Recognition of an ABC Transporter ATP-Binding Protein by a Nanobody

The target was the ATP-binding protein of an ABC transporter, a type of protein that uses ATP to power transport across membranes.

Target sequence: MTQTVLKISGLKVAYGGIQAVKGIDLEIRDGELVTLIGANGAGKTTTMKAITGLQGWASGDVEYMGKSIKGVPSYALLKQGLAMVPEGRGVFARMTITENLQMGAYTRNDDAGIKADVERMFGIFPRLKERANQLAGTMSGGEQQMLAMARALMSQPKVLLLDEPSMGLSPIMVEKIFEVVRDISAQGVTVLLVEQNARLALQAAHRGYVMESGLITMSGDAKQMLDDPKVRAAYLGE

The site spanned helices, strands and loops. Its nonpolar and aromatic residues included Leu54, Tyr75, Leu78, Met84, Phe92, Met103 and Tyr106, and its charged ones included Lys79, Arg89, Glu99 and Arg151. The binder was a nanobody of 114 residues, with three variable loops (CDR1, CDR2 and CDR3) on a conserved framework.

Starting nanobody: DVQLQESGGGLVQAGGSLRLSCAASGSIVSMLIMGWWRQAPGKEREFVARIHNNGKRALADSVKGRFTISIDSAENTLALQMNRLKPEDTAVYYCFAFDFLEYWGQGTQVTVSS

Folding the sequences together gives this model.
């Protein structure tokens, strides 16, 4: 049986009396690519912050690897194989590309393996190798997004959280991002993909959740959701 | 959301000492990594020191034996004790923290006169 590695139960998150997440349930099984789709303001980023310990919650629970993360500091989750590529190309803009990749490996002590993985990232992302000594902040948005993903992979994550990785990118770069996401998932990495682009996200995922106004309003098999008349009308432009 | 504010910079004569502090608006002890980088005029930014939440420290070769990095969890501050300062230590010093997001301070100027 596929083990549940991330489970959200009745999660409510409030900011000073405004409920950003109003009671949601979500689970991700080992090896799955699951997507959470919805408009800006639906509660997607708040949910990601709760999962990473960056945001406390009013009620409910978040379990990682079968254990509640309530009161668990973010660094402990990072050490347990949780990685995130945040919205906004969370690169270390004042560090070089090589330095960014090395920072992704801070949980690791295997120098030879770290060096091998840097070369593997350069193989996947040749533009990063070409600019290895360039400051990350001087790169294009698409190149920064590739670096952010490569850095997250340097931790050899068990679960990878992707917060709108295609946002603001050209169609060509969007295609490249989803190619990498599918490849990461095919290698057995568990992925939560938060996206506004419902078609591409559901095409890549095994299962999906739709979030609206702080609530999960739909969920299921991603292929079946692509054919669902409600999803097609509301999120696929049909 | 975490804001970092450096203090303790200034003008000092060669051979002197300064102590830089970095105050955080969020919990500094929940960070995986804290550190200091510096940038001299016309030069690239360079690593100075970092401390991992497991106590592991790293310092740049150019400051080993002269600089010490520490965390004061009671005051929620990161510190850099800089001894036997040299003119080449002149730079803007930036506080850095990382948890799932990176946080940078605005920097504090250190000037070492001969």
């Amino acid at each position: 049986m596929t083990q549940t590695v991330l489970k959200i139960s009745g999660l409510k998150v409030a900011y000073g009396g405004i409920q950003a997440v109003k009671g949601i349930d979500l689970e991700i099984r080992d090896g799955e690519l699951v997507t959470l789709i919805g408009a800006n303001g639906a509660g997607k980023t708040t949910t990601m912050k709760a999962i990473t310990g960056l945001q406390g919650w009013a009620s409910g629970d978040v379990e990682y690897m079968g254990k509640s993360i309530k009161g668990v500091p973010s660094y402990a989750l990072l050490k347990q194989g949780l990685a995130m590529v945040p919205e906004g190309r969370g690169v270390f803009a004042r560090m070089t590309i090589t330095e960014n990749l090395q920072m992704g490996a801070y949980t690791r002590n295997d120098d030879a393996g770290i060096k091998a993985d840097v070369e593997r990232m350069f193989g996947i992302f040749p533009r990063l190798k070409e600019r290895a000594n360039q400051l990350a902040g001087t790169m294009s948005g698409g190149e920064q997004q590739m670096l952010a993903m490569a850095r997250a992979l340097m931790s050899q994550p068990k679960v990878l959280l992707l917060d709108e990785p295609s946002m603001g990118l050209s169609p060509i770069m969007v295609e490249k991002i989803f190619e990498v996401v599918r490849d990461i998932s095919a290698q057995g990495v568990t992925v939560l993909l938060v996206e506004q682009n419902a078609r591409l996200a559901l095409q890549a995922a095994h299962r999906g959740y739709v979030m609206e106004s702080g609530l999960i309003t739909m969920s299921g098999d991603a292929k079946q959701m692509l054919d669902d008349p409600k999803v097609r009308a509301a999120y696929l432009g049909e | 959301d975490v804001q970092l504010q450096e203090s303790g910079g200034g003008l000092v004569q060669a051979g002197g000492s300064l102590r830089l502090s970095c105050a955080a608006s969020g919990s500094i002890v929940s960070m995986l990594i804290m550190g200091w980088w510096r940038q001299a005029p016309g030069k690239e930014r360079e690593f100075v020191a970092r401390i991992h939440n497991n106590g592991k420290r790293a310092l740049a070769d150019s400051v080993k034996g002269r600089f010490t990095i520490s965390i004061d969890s009671a005051e929620n501050t990161l510190a850099l004790q800089m001894n036997r300062l040299k003119p080449e230590d002149t730079a803007v010093y930036y506080c850095f923290a990382f948890d799932f997001l990176e946080y940078w301070g605005q920097g504090t100027q250190v000037t070492v006169s001969s």

Residues are numbered sequentially along each chain, without an antibody numbering scheme. All structures and binding changes here were calculated, and none was observed in an experiment. In each round, a script made one or two replacements in the parent sequence, meaning the best design up to that point, and the variant was compared with it. The starting nanobody could not be placed on the target with confidence.

1. The replacement L32F, in CDR1, left predicted binding about the same. It exchanged an aliphatic side chain for a larger aromatic one, but neither version had a reliable position on the target, so there were no contacts to compare. The parent sequence was kept.

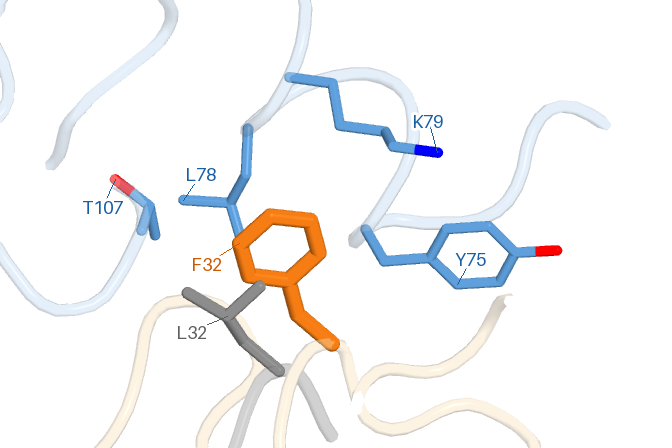
L32F near target Tyr75, Leu78, Lys79 and Thr107, with the old side chain gray, the new one orange and target residues blue, as in all the close-ups. Each close-up shows one of several predicted models, with close polar atoms joined by dashes; the text goes by what most predictions agree on, which may be fewer bonds.

2. With R50K, in CDR2, the predicted effect was neutral. Lysine preserved the positive charge of arginine while giving up its flat guanidinium group. The nanobody's placement remained uncertain, and the replacement was not adopted.

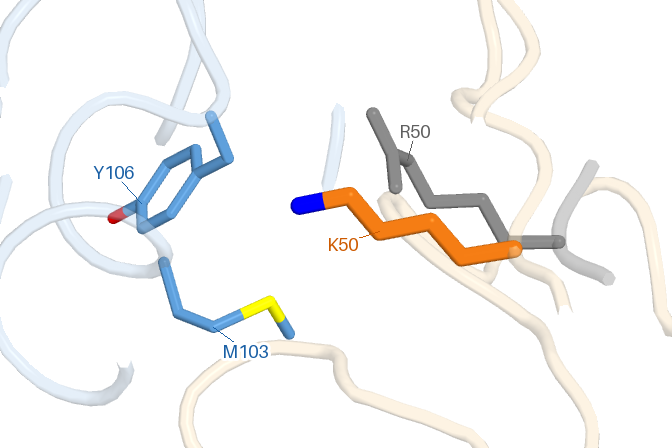
R50K with target Met103 and Tyr106.

3. Together, L32I in CDR1 and F98Y in CDR3 came out behind in the prediction. The first moved a branch point closer to the backbone, and the second added a hydroxyl to a ring. With no dependable model of either complex, the loss could not be traced to a contact or to one replacement. Both were dropped.

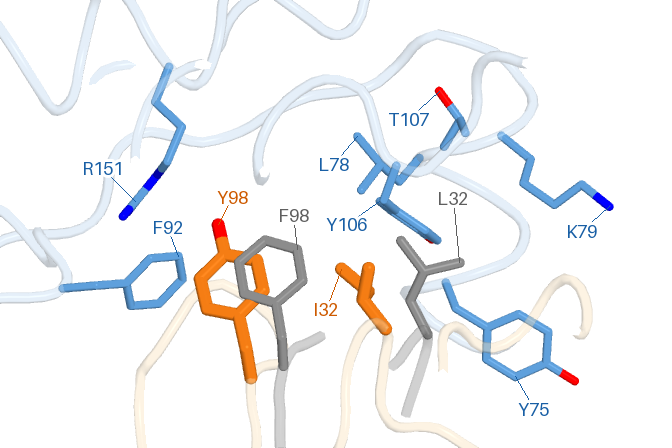
L32I and F98Y with target residues including Tyr75, Leu78, Phe92 and Arg151.

4. N54D, in CDR2, was predicted to boost binding. The nanobody now had a credible position, in which its Asp54 just grazed target Lys79. Turning a neutral amide into a carboxylate of similar size may have provided an attraction to the lysine, although so faint a contact explained the gain only in part. This variant became the parent sequence.

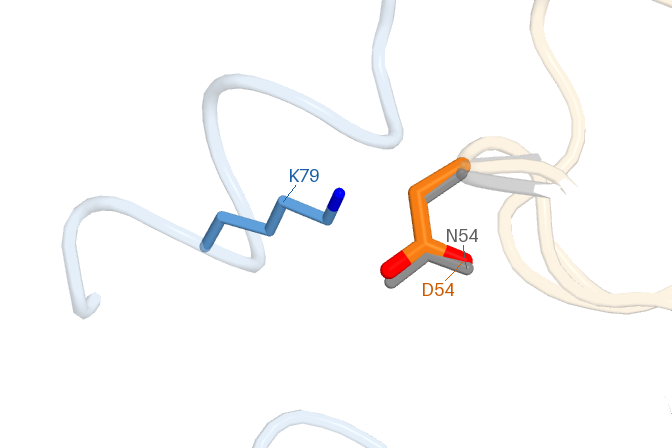
N54D with target Lys79.

5. I33R, in CDR1, was computed to be strongly unfavorable. The nanobody's Ile33 had rested against target Met103, a pairing of two nonpolar side chains, and with arginine the complex could no longer be modelled reliably. A long, charged group was probably ill suited to that surface, where it would shed water without an obvious partner. Isoleucine stayed.

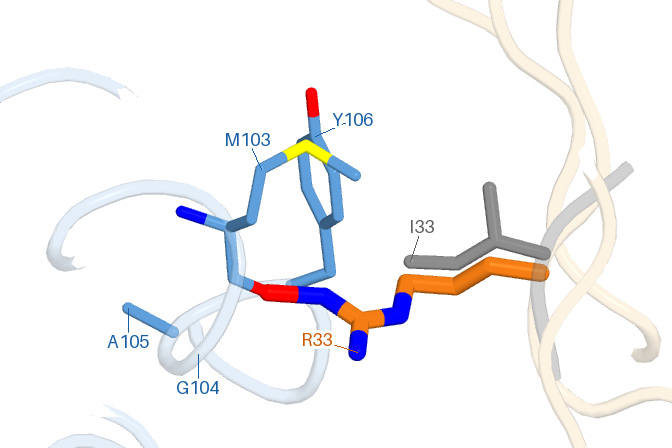
I33R with target Met103, Gly104, Ala105 and Tyr106.

6. For D99I, in CDR3, the predicted effect was negative. Nanobody Asp99 had lain against target Leu54, which might seem a natural neighbor for isoleucine, yet the variant had no well-defined placement. The contact did not explain this result, though aspartate may have helped to shape the loop. The parent sequence stood.

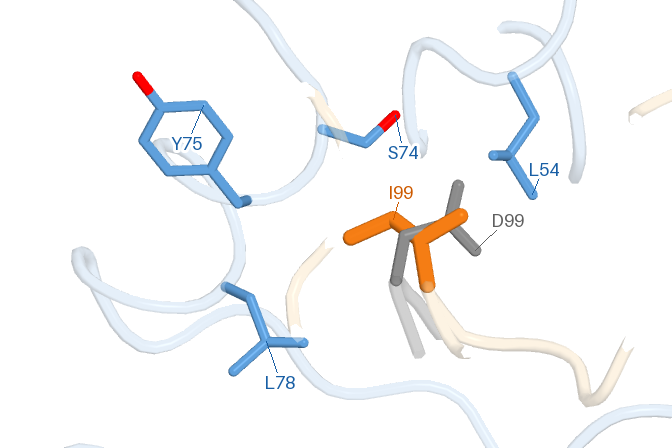
D99I with target Leu54, Ser74, Tyr75 and Leu78.

7. D54I, in CDR2, was predicted to diminish binding sharply. It removed the nanobody's carboxylate near target Lys79, and confidence in the binding position went with it. Neither asparagine nor isoleucine had supported a clear placement, which suggested that negative charge mattered here despite the light contact. Asp54 was retained.

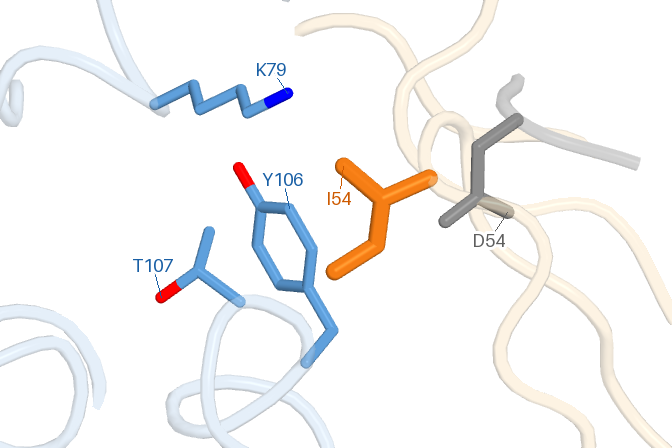
D54I with target Lys79, Tyr106 and Thr107.

8. The CDR3 pair F98V and F100Y came out level with the parent sequence in the prediction. Nanobody Val98 still touched target Phe92, as the larger phenylalanine had. Nanobody Phe100 had nestled among target Thr52, Ser74, Leu78, Leu82, Ala83 and Met84; tyrosine kept those neighbors, reached Leu54 and formed a hydrogen bond with the backbone of Leu82. Meanwhile, framework Trp104 lost contact with target Arg94. Gains and losses may have offset each other, and neither replacement was carried forward.

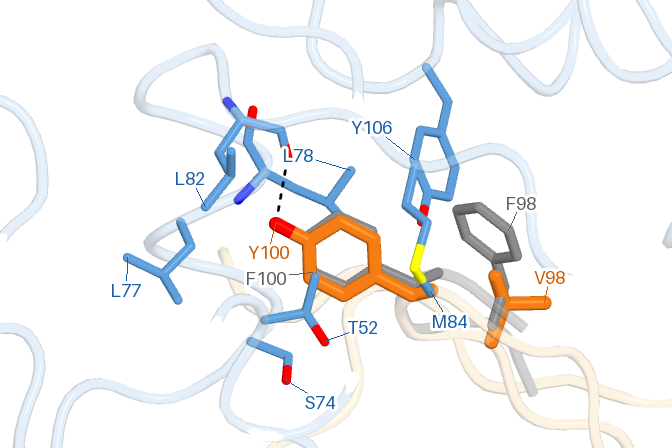
F98V and F100Y with target residues including Thr52, Ser74, Leu78, Leu82 and Met84.

9. F100L, in CDR3, was far inferior by the score. The nanobody's phenyl ring had occupied the largely nonpolar pocket around target Leu78, Leu82 and Met84, whereas the leucine variant could not be positioned with confidence. Hydrophobicity alone was apparently insufficient, and the pocket seemed to need the size and flat shape of a ring. Phe100 remained.

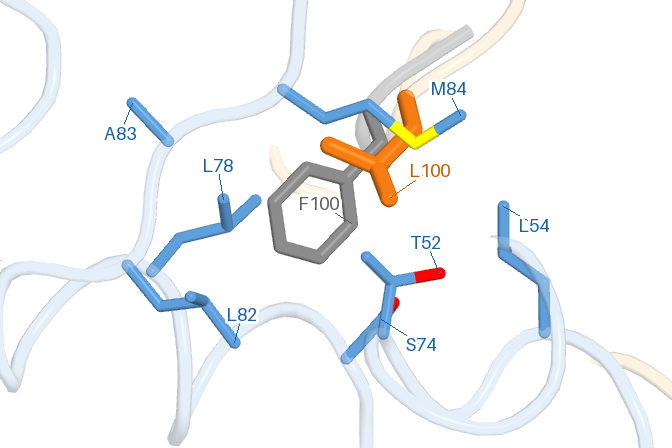
F100L with target residues including Leu54, Leu78, Leu82, Ala83 and Met84.

10. L32F, now made in the parent sequence carrying Asp54, was computed to be roughly neutral. Nanobody Leu32 had touched target Tyr75 and Leu78, and phenylalanine extended this to Lys79 and Thr107. Elsewhere, nanobody Glu102 gained a salt bridge with target Arg151, while nanobody Trp104 parted from target Arg94. The wider contact brought no net predicted benefit, so leucine was kept.

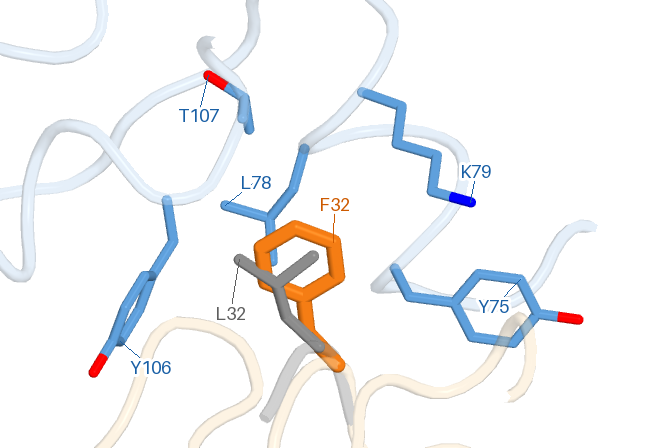
L32F with target Tyr75, Leu78, Lys79, Tyr106 and Thr107.

11. The combination of L101Y and E102V, in CDR3, came out ahead in the prediction. Nanobody Tyr101 kept leucine's contacts with target Leu54 and Pro86 and added Met84. Nanobody Glu102 had touched only target Phe92, but valine also lay against Arg89 and Val91, and its backbone formed a hydrogen bond with that of Arg89. In addition, nanobody Phe98 reached target Arg151, and nanobody Phe100 reached target Leu54. A broader ring and a compact nonpolar side chain plausibly let the loop settle closer, though their separate contributions were unknown. Both entered the parent sequence.

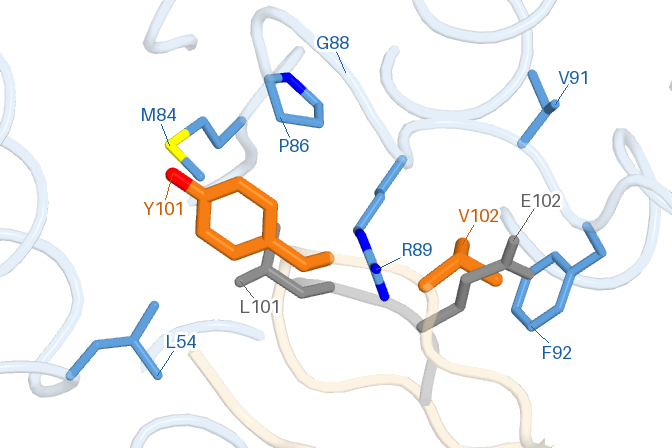
L101Y and E102V with target residues including Leu54, Met84, Pro86, Arg89, Val91 and Phe92.

12. H52D, in CDR2, was predicted to boost binding greatly. The nanobody's histidine had only brushed target Tyr106, whereas aspartate sat against it and made a hydrogen bond. Nearby, nanobody Asp54 now formed a salt bridge with target Lys79. Nanobody Leu32 also gained contact with target Thr107, and nanobody Phe100 with target Leu77. A short carboxylate is a good acceptor for a tyrosine hydroxyl, and its smaller size may have allowed the surrounding interface to close. This variant became the parent sequence.

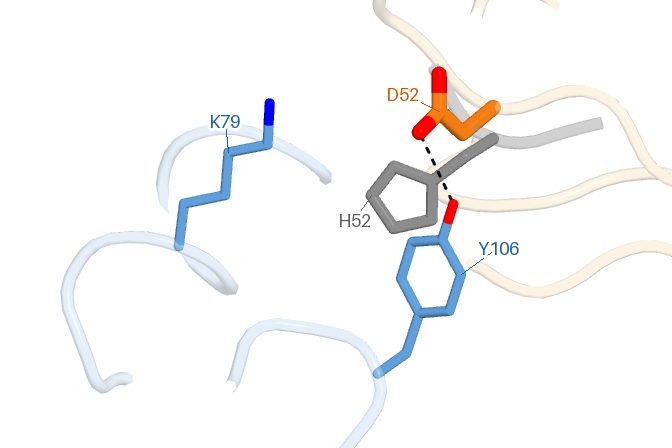
H52D with target Lys79 and Tyr106.

13. The predicted effect of F100Y alone was strongly negative. Tyrosine formed hydrogen bonds with the target backbone at Leu78 and Leu82 but lost contact with Leu77. Farther away, nanobody Asp1 lost its salt bridge with target Arg89, and the hydrogen bonds from nanobody Ser30 to target Tyr75 and from nanobody Asp52 to target Tyr106 disappeared. New contacts, such as nanobody Trp37 with target Glu99, did not compensate. Accommodating the hydroxyl may have shifted the whole nanobody, a cost not evident in round 8, when the parent sequence differed and F98V was also present. Phenylalanine was retained.

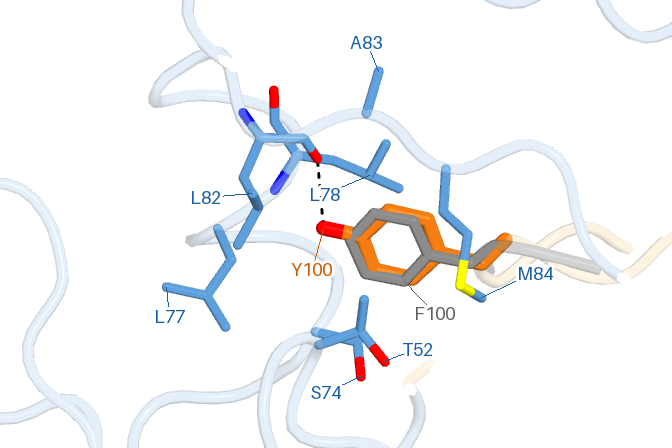
F100Y with target residues including Ser74, Leu77, Leu78, Leu82 and Met84.

14. F100Y combined with V102E came out far behind in the prediction. Nanobody Tyr100 again bonded to the backbone of target Leu82 and missed Leu77. Restoring glutamate at nanobody position 102 left contact with target Phe92, but not with Val91 or the backbone of Arg89. Nanobody Ser30, Leu32 and Arg50 also lost their links to target Tyr75, Thr107 and Tyr106, respectively. Since F100Y had been very costly by itself, glutamate's share was unclear. Neither replacement was kept.

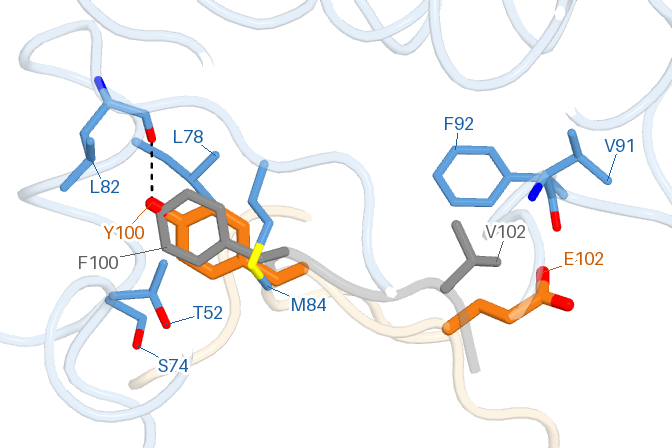
F100Y and V102E with target residues including Leu78, Leu82, Met84, Val91 and Phe92.

15. D99N and Y101E, both in CDR3, were computed to be unfavorable as a pair. Nanobody Asn99 touched target Ser74 instead of Leu54, and nanobody Glu101 kept target Leu54, Met84 and Pro86 but lost tyrosine's contact with Arg89. That arginine also lost its salt bridge with nanobody Asp1 and its backbone hydrogen bond with nanobody Val102, while nanobody Phe98 left target Arg151. A carboxylate among nonpolar neighbors was one possible cause, but the change at position 99 could also have contributed. The parent sequence was unchanged.

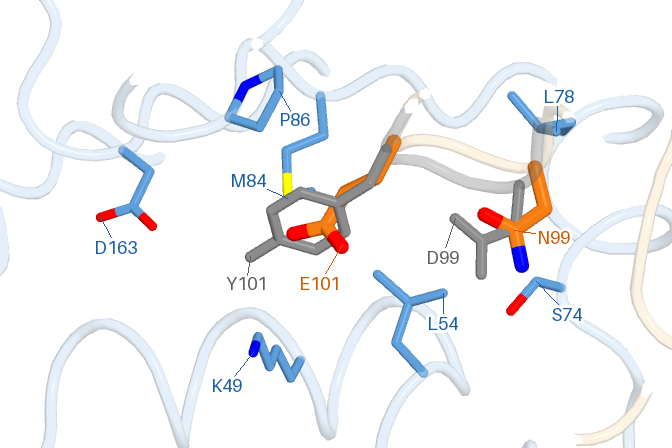
D99N and Y101E with target residues including Lys49, Leu54, Ser74, Met84 and Pro86.

16. Together, F100L and V102E were predicted to diminish binding severely. They removed the nanobody's ring from the pocket and its valine from beside target Val91 and Phe92, and no trustworthy placement remained. Leucine alone had done similar harm in round 9, so the result said little about glutamate. Both were discarded.

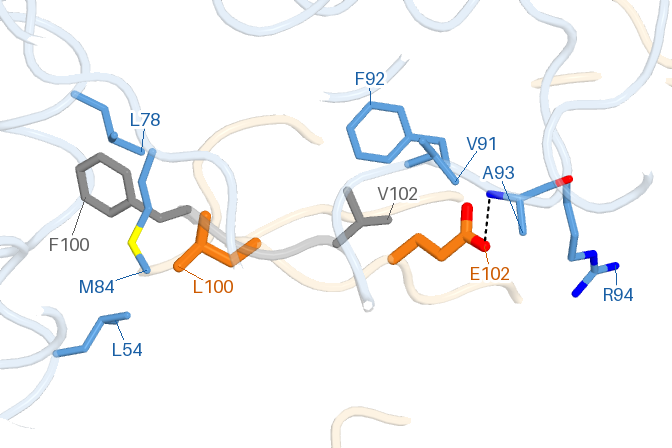
F100L and V102E with target residues including Leu54, Leu78, Met84, Val91 and Phe92.

17. The pair F98M and F100Y proved much inferior by the score. Nanobody Met98 kept contact with target Phe92 but not Arg151. Nanobody Tyr100 once more gained a hydrogen bond to the backbone of target Leu82 while losing Leu77. Nanobody Phe96 picked up target Met103, but the backbone bond between nanobody Ser30 and target Tyr75 broke. The pattern resembled that of F100Y alone, suggesting that flexible methionine did not relieve the strain. The parent sequence was kept.

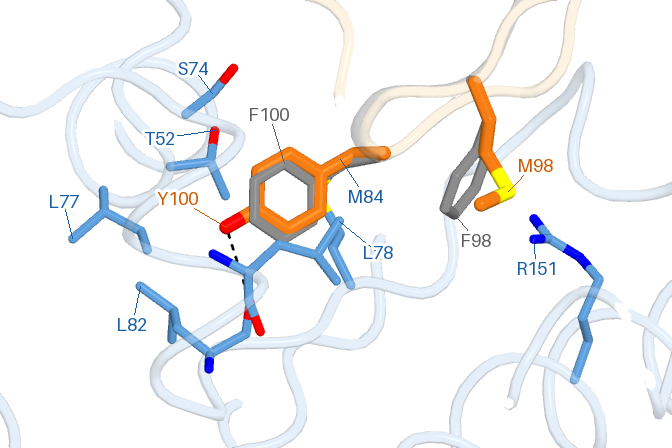
F98M and F100Y with target residues including Leu77, Leu78, Leu82, Met84 and Arg151.

The best design was the one from round 12, carrying H52D, N54D, L101Y and E102V. It came out far ahead of the starting nanobody in the prediction, and its interface was modelled with confidence.

Final nanobody: DVQLQESGGGLVQAGGSLRLSCAASGSIVSMLIMGWWRQAPGKEREFVARIDNDGKRALADSVKGRFTISIDSAENTLALQMNRLKPEDTAVYYCFAFDFYVYWGQGTQVTVSS

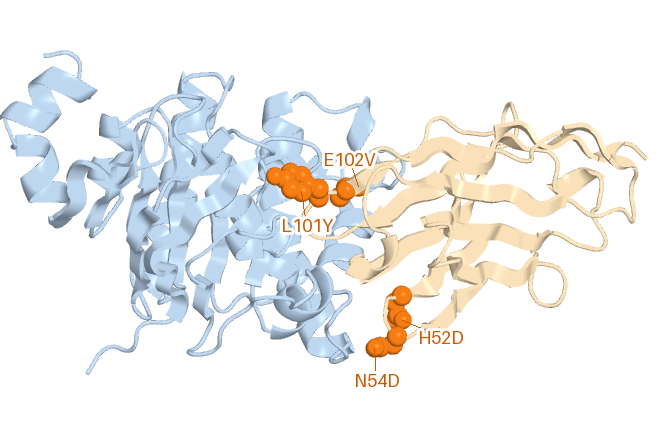
The whole final complex, with the target pale blue, the nanobody pale orange and the side chains that differ from the start as orange spheres.

For this target, the predictions favored a nonpolar, aromatic CDR3 supported by an acidic CDR2. Nanobody Phe100 was central, filling the pocket around target Leu77, Leu78, Leu82 and Met84. Beside it, nanobody Tyr101 and Val102, favored as a pair, covered target Pro86, Val91 and Phe92 and brought the loop's backbone against Arg89. In CDR2, short carboxylates suited positions 52 and 54, facing target Tyr106 and Lys79. In CDR1, nonpolar isoleucine suited position 33 against target Met103, while position 32 accepted leucine or phenylalanine. The framework added salt bridges from Asp1 to target Arg89 and from Arg45 to target Glu99, although neither position was varied.

The predictions argued against arginine at nanobody position 33, isoleucine at 54 or 99, and leucine at 100. They also disfavored tyrosine at 100 once the rest of the interface had tightened, since the hydrogen bonding it gained in the pocket came with losses elsewhere.